Mutating a minibinder against a DUF2268 domain-containing protein

The target is a DUF2268 domain-containing protein from a Candidatus Saccharibacteria bacterium.

Target sequence: MMKVHLAEADWGSANAAFREQYVGLLTNAYEDVTELLPFGSSQVNFFVQPRAYNLIDETHDNGHTHNSEFIEIAFDPEYFVGQPEAVLKSHIQGTVFHEMNHAARYNLGIWHESFLDSCLLEGLATVFEREYAETTPLWGAYPSNCDEWLQEVQRLGEGIDTGQYMFAHEDGRKWIGYKIGTYLVDQALQRSGKTIVELTQLTCSDIMNLAGVKE

Starting binder, the first reference: MSYKVTEDDKLLVQFGSVEFYAGKFDGKYIIVAVIEENGKDTTEILLFVDDKEFSIEDLTITVVN

Backbone model:
Amino acid sequence: MMKVHLAEADWGSANAAFREQYVGLLTNAYEDVTELLPFGSSQVNFFVQPRAYNLIDETHDNGHTHNSEFIEIAFDPEYFVGQPEAVLKSHIQGTVFHEMNHAARYNLGIWHESFLDSCLLEGLATVFEREYAETTPLWGAYPSNCDEWLQEVQRLGEGIDTGQYMFAHEDGRKWIGYKIGTYLVDQALQRSGKTIVELTQLTCSDIMNLAGVKE
Amino acid sequence: MSYKVTEDDKLLVQFGSVEFYAGKFDGKYIIVAVIEENGKDTTEILLFVDDKEFSIEDLTITVVN
């Protein structure tokens, strides 16, 4: 079961018909994920808000999973109003698939303590949306030398600046943690032959072992 | 520093372990979520609205489905 909570704030040019279209596409994406991740939460609440700030520059939206039952979605209605439905659908699917993967892991009670655990959390969601929502997430586009980025993060240990490594590093790199996580999940998939749905149910330690990484 | 909900804040909607309030912070109207996990409340400011365009009564949440 799901509910959509629309913040009645500045929707700008997004009229009632647009909001109905948005909710319909969100509902369809939710239903698709519940079939793919049957171990996810039985109740998911989406809080949807219009805003022009704190969005991903390239996609004009953002998502955040607070717990197994609560997902926040923000987007810039001025960017999306007037776009073809396929554009809106693609953005909604990417965000919903990504965030519901997080919610499913929270529902299973899987612990994420270290920075690398957070990388795996994001990598699982990134690979899941890439495979099933037909997206090409920028935060999953790891370089050919991503193993060097992993070693860098391992050397820094608990002193790591999580904001810089998860989002925007002062040296100009973006999404380092997301890219490391995506790389590790791809390694685990290749080495184990498991599906992304099966990996989503595993502990971070199990995934690291499948990826061939010793801590 | 986290925002603390007071009796002056207006409860908009509640589901499970989450409550949404309309309030005022730093000269702006806000929508804030209070999320209970493991016996502990976490407060997240979700939205800021310039109070010159809206009143606190205009801050609502429409529930669909």

All structures and binding changes here come from a prediction model and its scoring of each interface, not from measurement.

What happens when the starting binder takes G16S and E37R?

Prediction: The modelled interface deteriorates sharply, and the reference stays. Binder G16 is a loop residue with no consistent target contact, while E37, on strand 3, only brushes target H66 and N67. The variant cannot be placed reliably on the target, which these sparse contacts do not explain. The loop may need the backbone freedom of glycine, but neither mutation is tested alone.

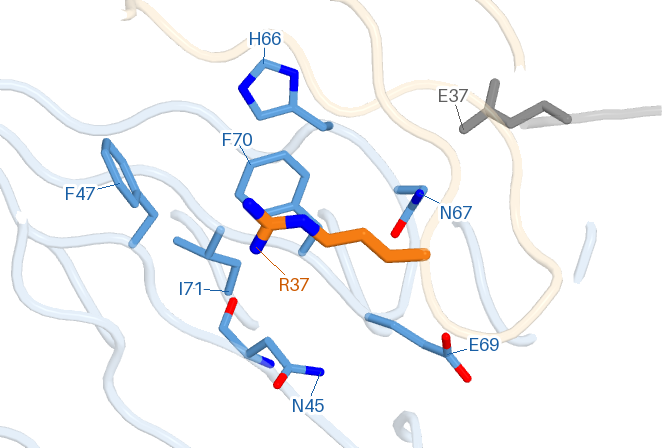
Binder E37R, overlaid on the reference pose near target H66 and N67, with the old side chain gray, the new one orange and target residues blue. In every panel, a dashed line is a polar contact in that particular model; the discussion ignores those that don't recur across predictions.

How does the binder fare with E44V and L47M, both on strand 4?

Prediction: It is far superior by the score and becomes the reference. Binder V44 rests against target H66, as the glutamate does before it. Where L47 only grazes the target, M47 packs against target A7 and F47. Binder F15 also trades target H5 and F70 for M1 and M2. Flexible methionine may fit the nonpolar surface better, and valine favors a strand and avoids burying a charge, but their contributions cannot be separated.

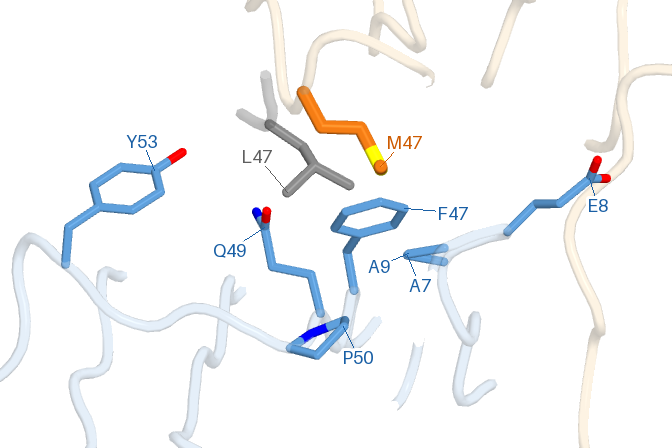
Binder L47M beside target A7, F47 and Q49.

What do Q14E and T62I do to this reference?

Prediction: The pair is strongly deleterious in the model and is dropped. Binder position 14 makes no lasting contact in either form. On strand 5, T62 pairs its backbone with target L6, whereas I62 pairs with target V4 and leans on V23. The strand pairing thus slips by two residues, and binder V64 loses its backbone bond to target V4. Leaving that end unpaired may be part of the cost.

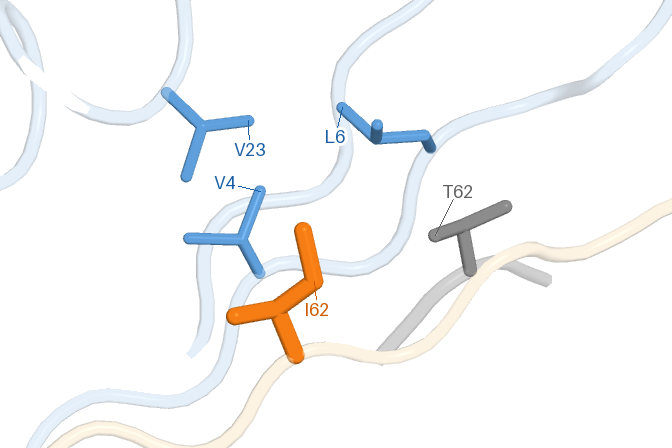
Binder T62I with target V4, L6 and V23, the old binder overlaid on the new pose.

What follows from S17N together with I35L?

Prediction: The variant is inferior by the score, so neither mutation is kept. Binder loop residue S17 hydrogen-bonds to target E69 through both a backbone and a side-chain interaction, and N17 retains only the latter. On strand 3, L35 covers target H66 and F70 just as I35 does. The altered loop bonding is a plausible cause, though this pair alone cannot establish it.

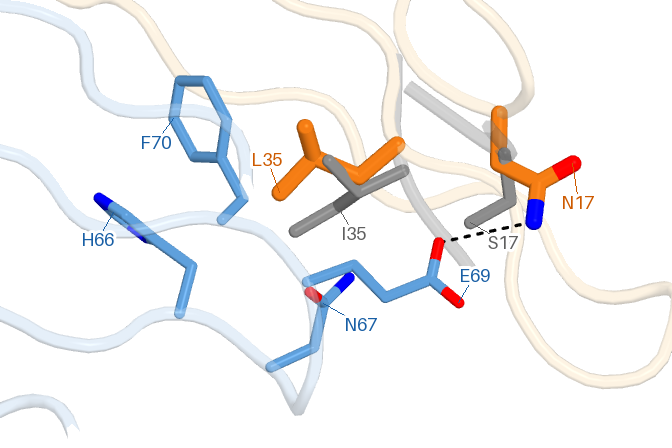
Binder I35L and S17N among target H66, N67, E69 and F70.

And if S17N is paired with V63E?

Prediction: The modelled interface deteriorates, leaving the reference unchanged. Binder N17 keeps the backbone hydrogen bond to target E69 and gains a bond to target N67, but loses the other E69 bond. On strand 5, V63 lies against target K3 and H5, while E63 gives up H5 and forms a salt bridge with K3. The added charge pair is apparently not enough to offset the losses.

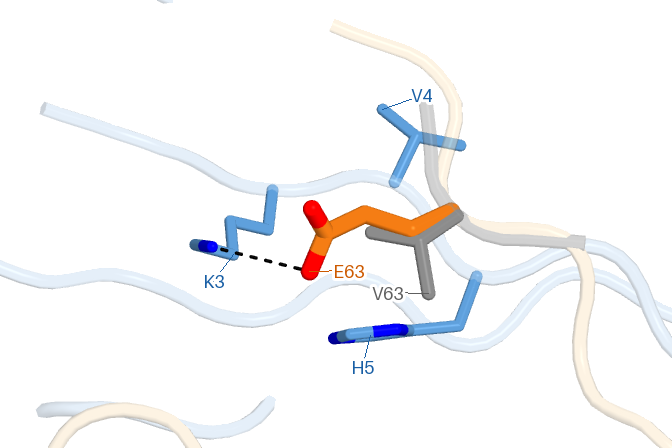
Binder V63E next to target K3, V4 and H5.

What is the effect of combining F15M, I31T, A33Y and T60V?

Prediction: The combination is far inferior by the score and is discarded. In the reference, binder F15 on strand 1 nestles among target M1 to K3 and Q43 to N45. Binder I31 and A33, on strand 3, meet target F47 and F70 respectively, and T60 hydrogen-bonds to target E8. The variant has no dependable placement. Losing an aromatic ring, making a nonpolar contact polar, crowding a small site and removing a hydroxyl could each contribute.

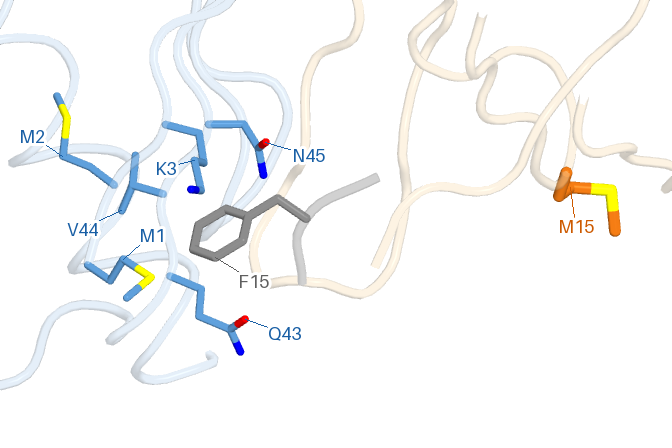
Binder F15M, overlaid on the reference pose, with target M1 to K3 and Q43 to N45.

How do I35L and V63E behave together?

Prediction: They are neutral in the model, and the reference stands. Binder L35 keeps target H66 and F70 and also reaches N67. Binder E63 forms its salt bridge with target K3, this time retaining H5. Since each mutation fares worse when partnered with S17N, the asparagine is the likelier source of those earlier declines.

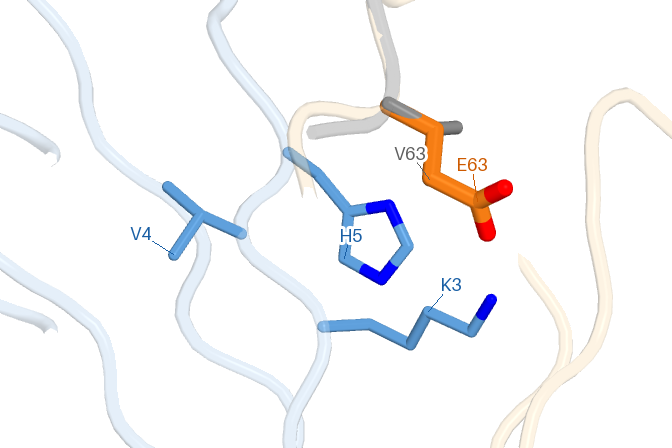
Binder V63E alongside target K3, V4 and H5.

What comes of V13S and Q14E on strand 1?

Prediction: The modelled interface improves, and both mutations join E44V and L47M in the reference. Binder V13 simply rests on target H5, whereas S13 hydrogen-bonds to it, which may suit the polar histidine ring better. Binder E14 comes just within reach of target K3, with no salt bridge. Its presence here suggests that Q14E alone does not account for the earlier drop with T62I.

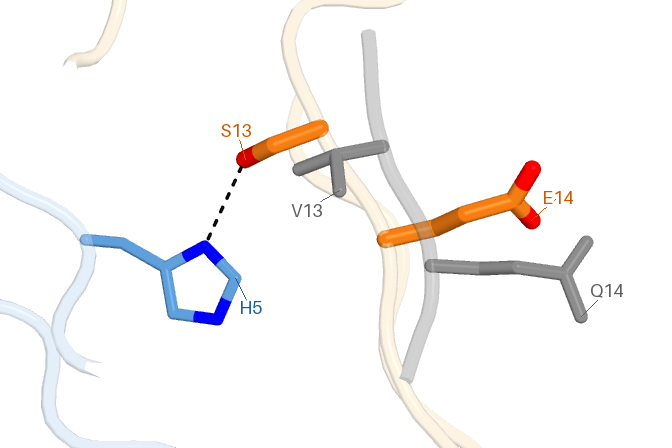
Binder V13S and Q14E with target H5.

How does the new reference respond to F20L and V49I?

Prediction: The score is essentially unchanged, and the pair is not adopted. Binder F20, on strand 2, packs against target H5, F47 and F70, which the smaller L20 only skims. Binder I49 gains a marginal contact with target E8. Meanwhile binder F15 leaves target M1 to K3 for H5 and F70, perhaps making up for the missing ring.

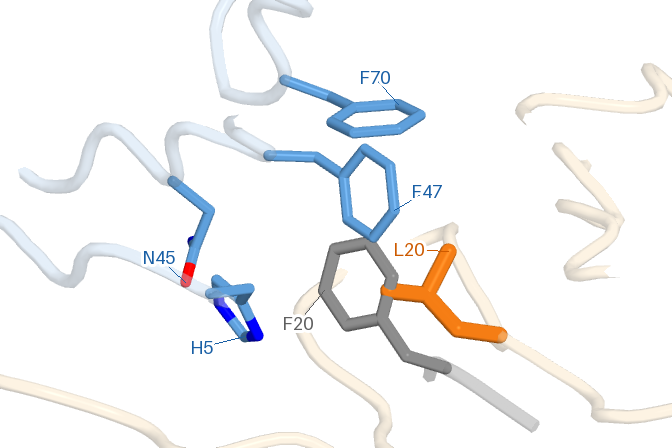
Binder F20L facing target H5, N45, F47 and F70.

What if S17N comes with E57D?

Prediction: This variant is inferior by the score and is set aside. Binder loop position 57 has no regular target partner with either acid. Binder N17 lies against target E69 and keeps the backbone hydrogen bond, but lacks the additional bond that serine makes. The contacts again point toward position 17.

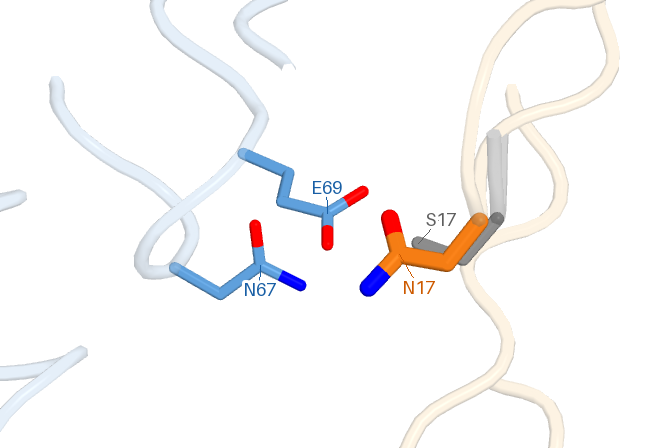
Binder S17N near target N67 and E69.

What about D8E alongside S17N?

Prediction: The pair is deleterious in the model, so the reference holds. Binder loop position 8 makes no persistent contact before or after. Binder N17 still touches target E69 but has neither of serine's hydrogen bonds. In this setting, the shorter serine seems better placed to bond with that glutamate.

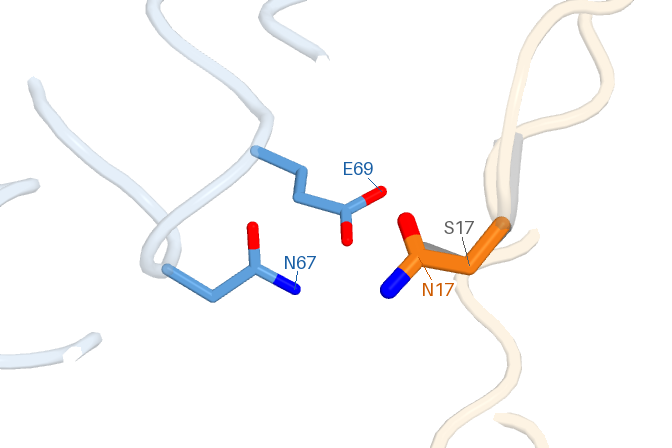
Binder S17N shown with target N67 and E69.

Where do S17D and A33K take the design?

Prediction: The modelled interface deteriorates greatly, and both are rejected. In the reference, binder S17 bonds to target E69 and binder A33 sits against target F70. The variant yields no trustworthy arrangement, so the reasons are inferred: aspartate could repel E69, and lysine would bring a long, charged chain to an aromatic surface met by a methyl group.

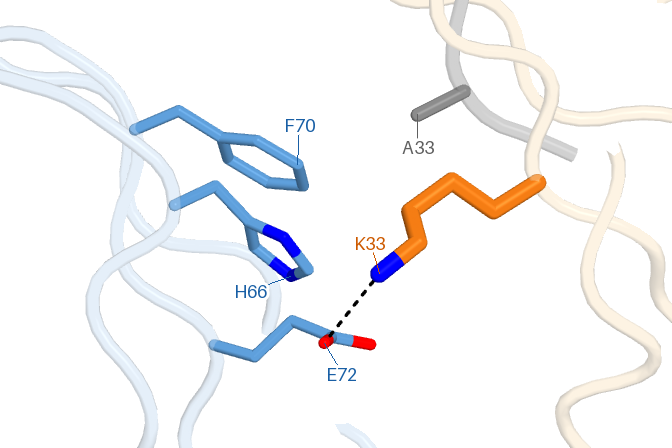
Binder A33K with target H66, F70 and E72.

What results from F20K, L46Q, M47S and D50N at once?

Prediction: The variant is far inferior by the score and is not retained. Binder F20, L46 and M47 all pack against target F47 in the reference, with F20 and L46 also covering target F70. Binder D50 has no stable contact. The model cannot settle on a placement for the variant, probably because three nonpolar side chains around one aromatic patch turn polar or charged together.

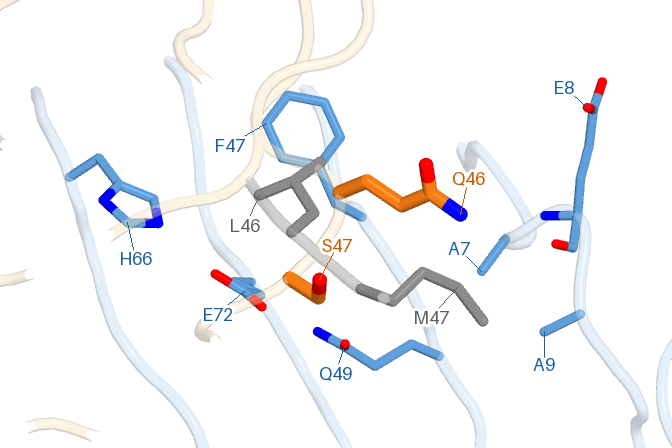
Binder L46Q and M47S among target A7, F47, Q49 and E72.

How do F20E and V64T compare with the reference?

Prediction: They are strongly deleterious in the model and are left behind. Binder F20 faces target H5, F47 and F70, while V64 pairs its backbone with target V4 and contacts V23. No reliable complex emerges after mutation. Given that leucine is tolerated at position 20, burying a charge there is a likelier problem than losing the ring, though a more polar residue 64 may also matter.

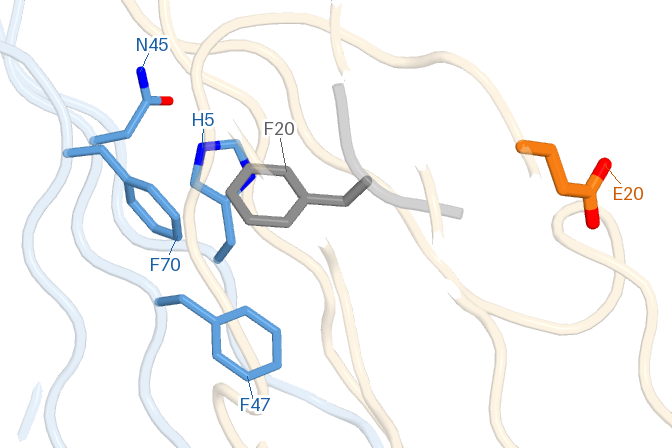
Binder F20E, overlaid on the reference pose, with target H5, N45, F47 and F70.

What do the loop mutations G16E and N65V bring?

Prediction: The modelled interface deteriorates severely, and the reference is kept. Binder G16 lightly touches target Q43 and E69, and N65 hydrogen-bonds to target K3. The variant's placement is too uncertain to read contacts from. Glutamate could strain the loop or repel target E69, and valine cannot make a side-chain hydrogen bond.

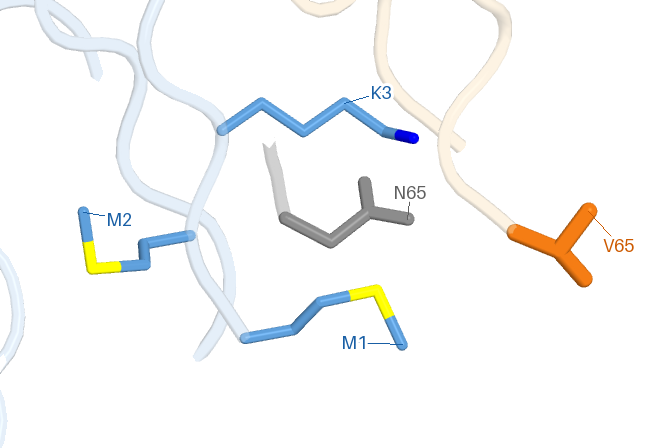
Binder N65V, overlaid on the reference pose, beside target M1, M2 and K3.

What happens with S17N, F48A, T62I and V63E together?

Prediction: The variant is superior by the score and becomes the reference. The binder shifts, with I62 pairing to target V4 in place of L6 and packing against V4 and V23. Unlike the earlier slip, this one includes backbone bonds at both ends, from binder D58 to target E8 and from binder V64 to target M2. Binder E63 leaves target H5 and forms a salt bridge with K3, while N17 bonds to target N67 and keeps the backbone bond to E69.

Binder position 48 has no consistent contact as either residue, so contacts do not explain any part played by F48A. The extended strand pairing may be why mutations from inferior variants work together here, but no single one can take the credit.

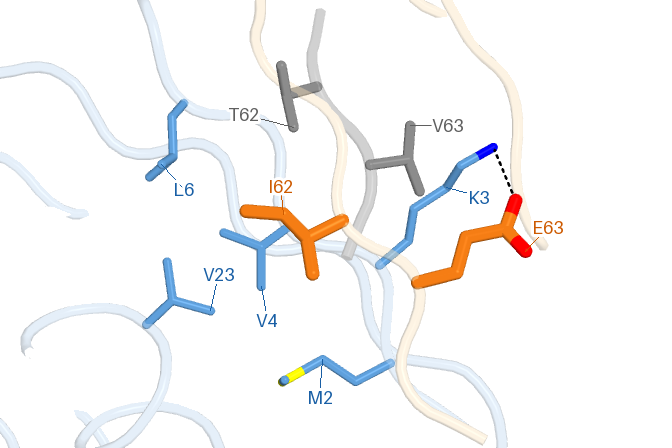
Binder T62I and V63E with target M2, K3, V4, L6 and V23, the old binder overlaid on the new pose.

This last variant is the best overall and is far superior to the start by the score. It carries V13S, Q14E, S17N, E44V, L47M, F48A, T62I and V63E.

Final binder: MSYKVTEDDKLLSEFGNVEFYAGKFDGKYIIVAVIEENGKDTTVILMAVDDKEFSIEDLTIIEVN

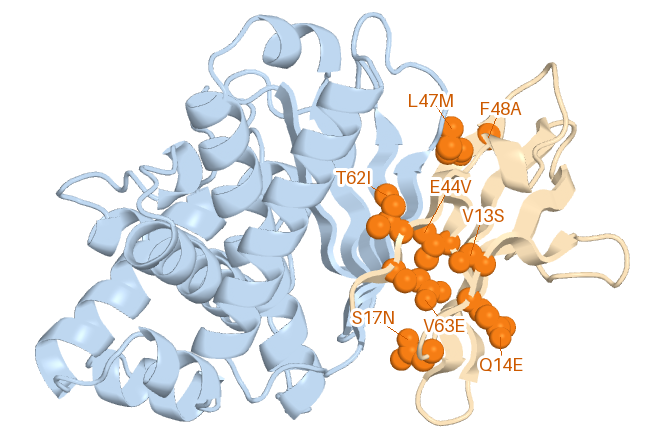
The final complex, with the target pale blue, the binder pale orange and side chains that differ from the start as orange spheres.

For this target, the predictions favor a nonpolar sheet face over target F47, F70 and neighboring H66. Binder V18, F20, I31, A33, I35, V44, L46 and M47 supply it, with V44 and M47 jointly bringing the largest predicted gain. Leucine appears tolerated at binder positions 20 and 35. Nearby, the favored designs keep aromatic F15 against the target's N-terminus and Q43 to N45, and offer target H5 a small hydrogen-bonding partner in S13.

The predictions also favor backbone pairing along target M2 to E8, with nonpolar binder I62 against target V23 and acidic E63 beside target K3. In the binder loop, they favor glycine at 16 and an uncharged hydrogen-bonding residue at 17: serine in the earlier pose, with asparagine succeeding only in the final combination. They disfavor variants that put charge at binder positions 20 or 33, make 31, 46 or 47 polar, enlarge A33, replace G16 or place an acid beside target E69. Every variant carries several mutations, so these preferences remain inferences from combinations.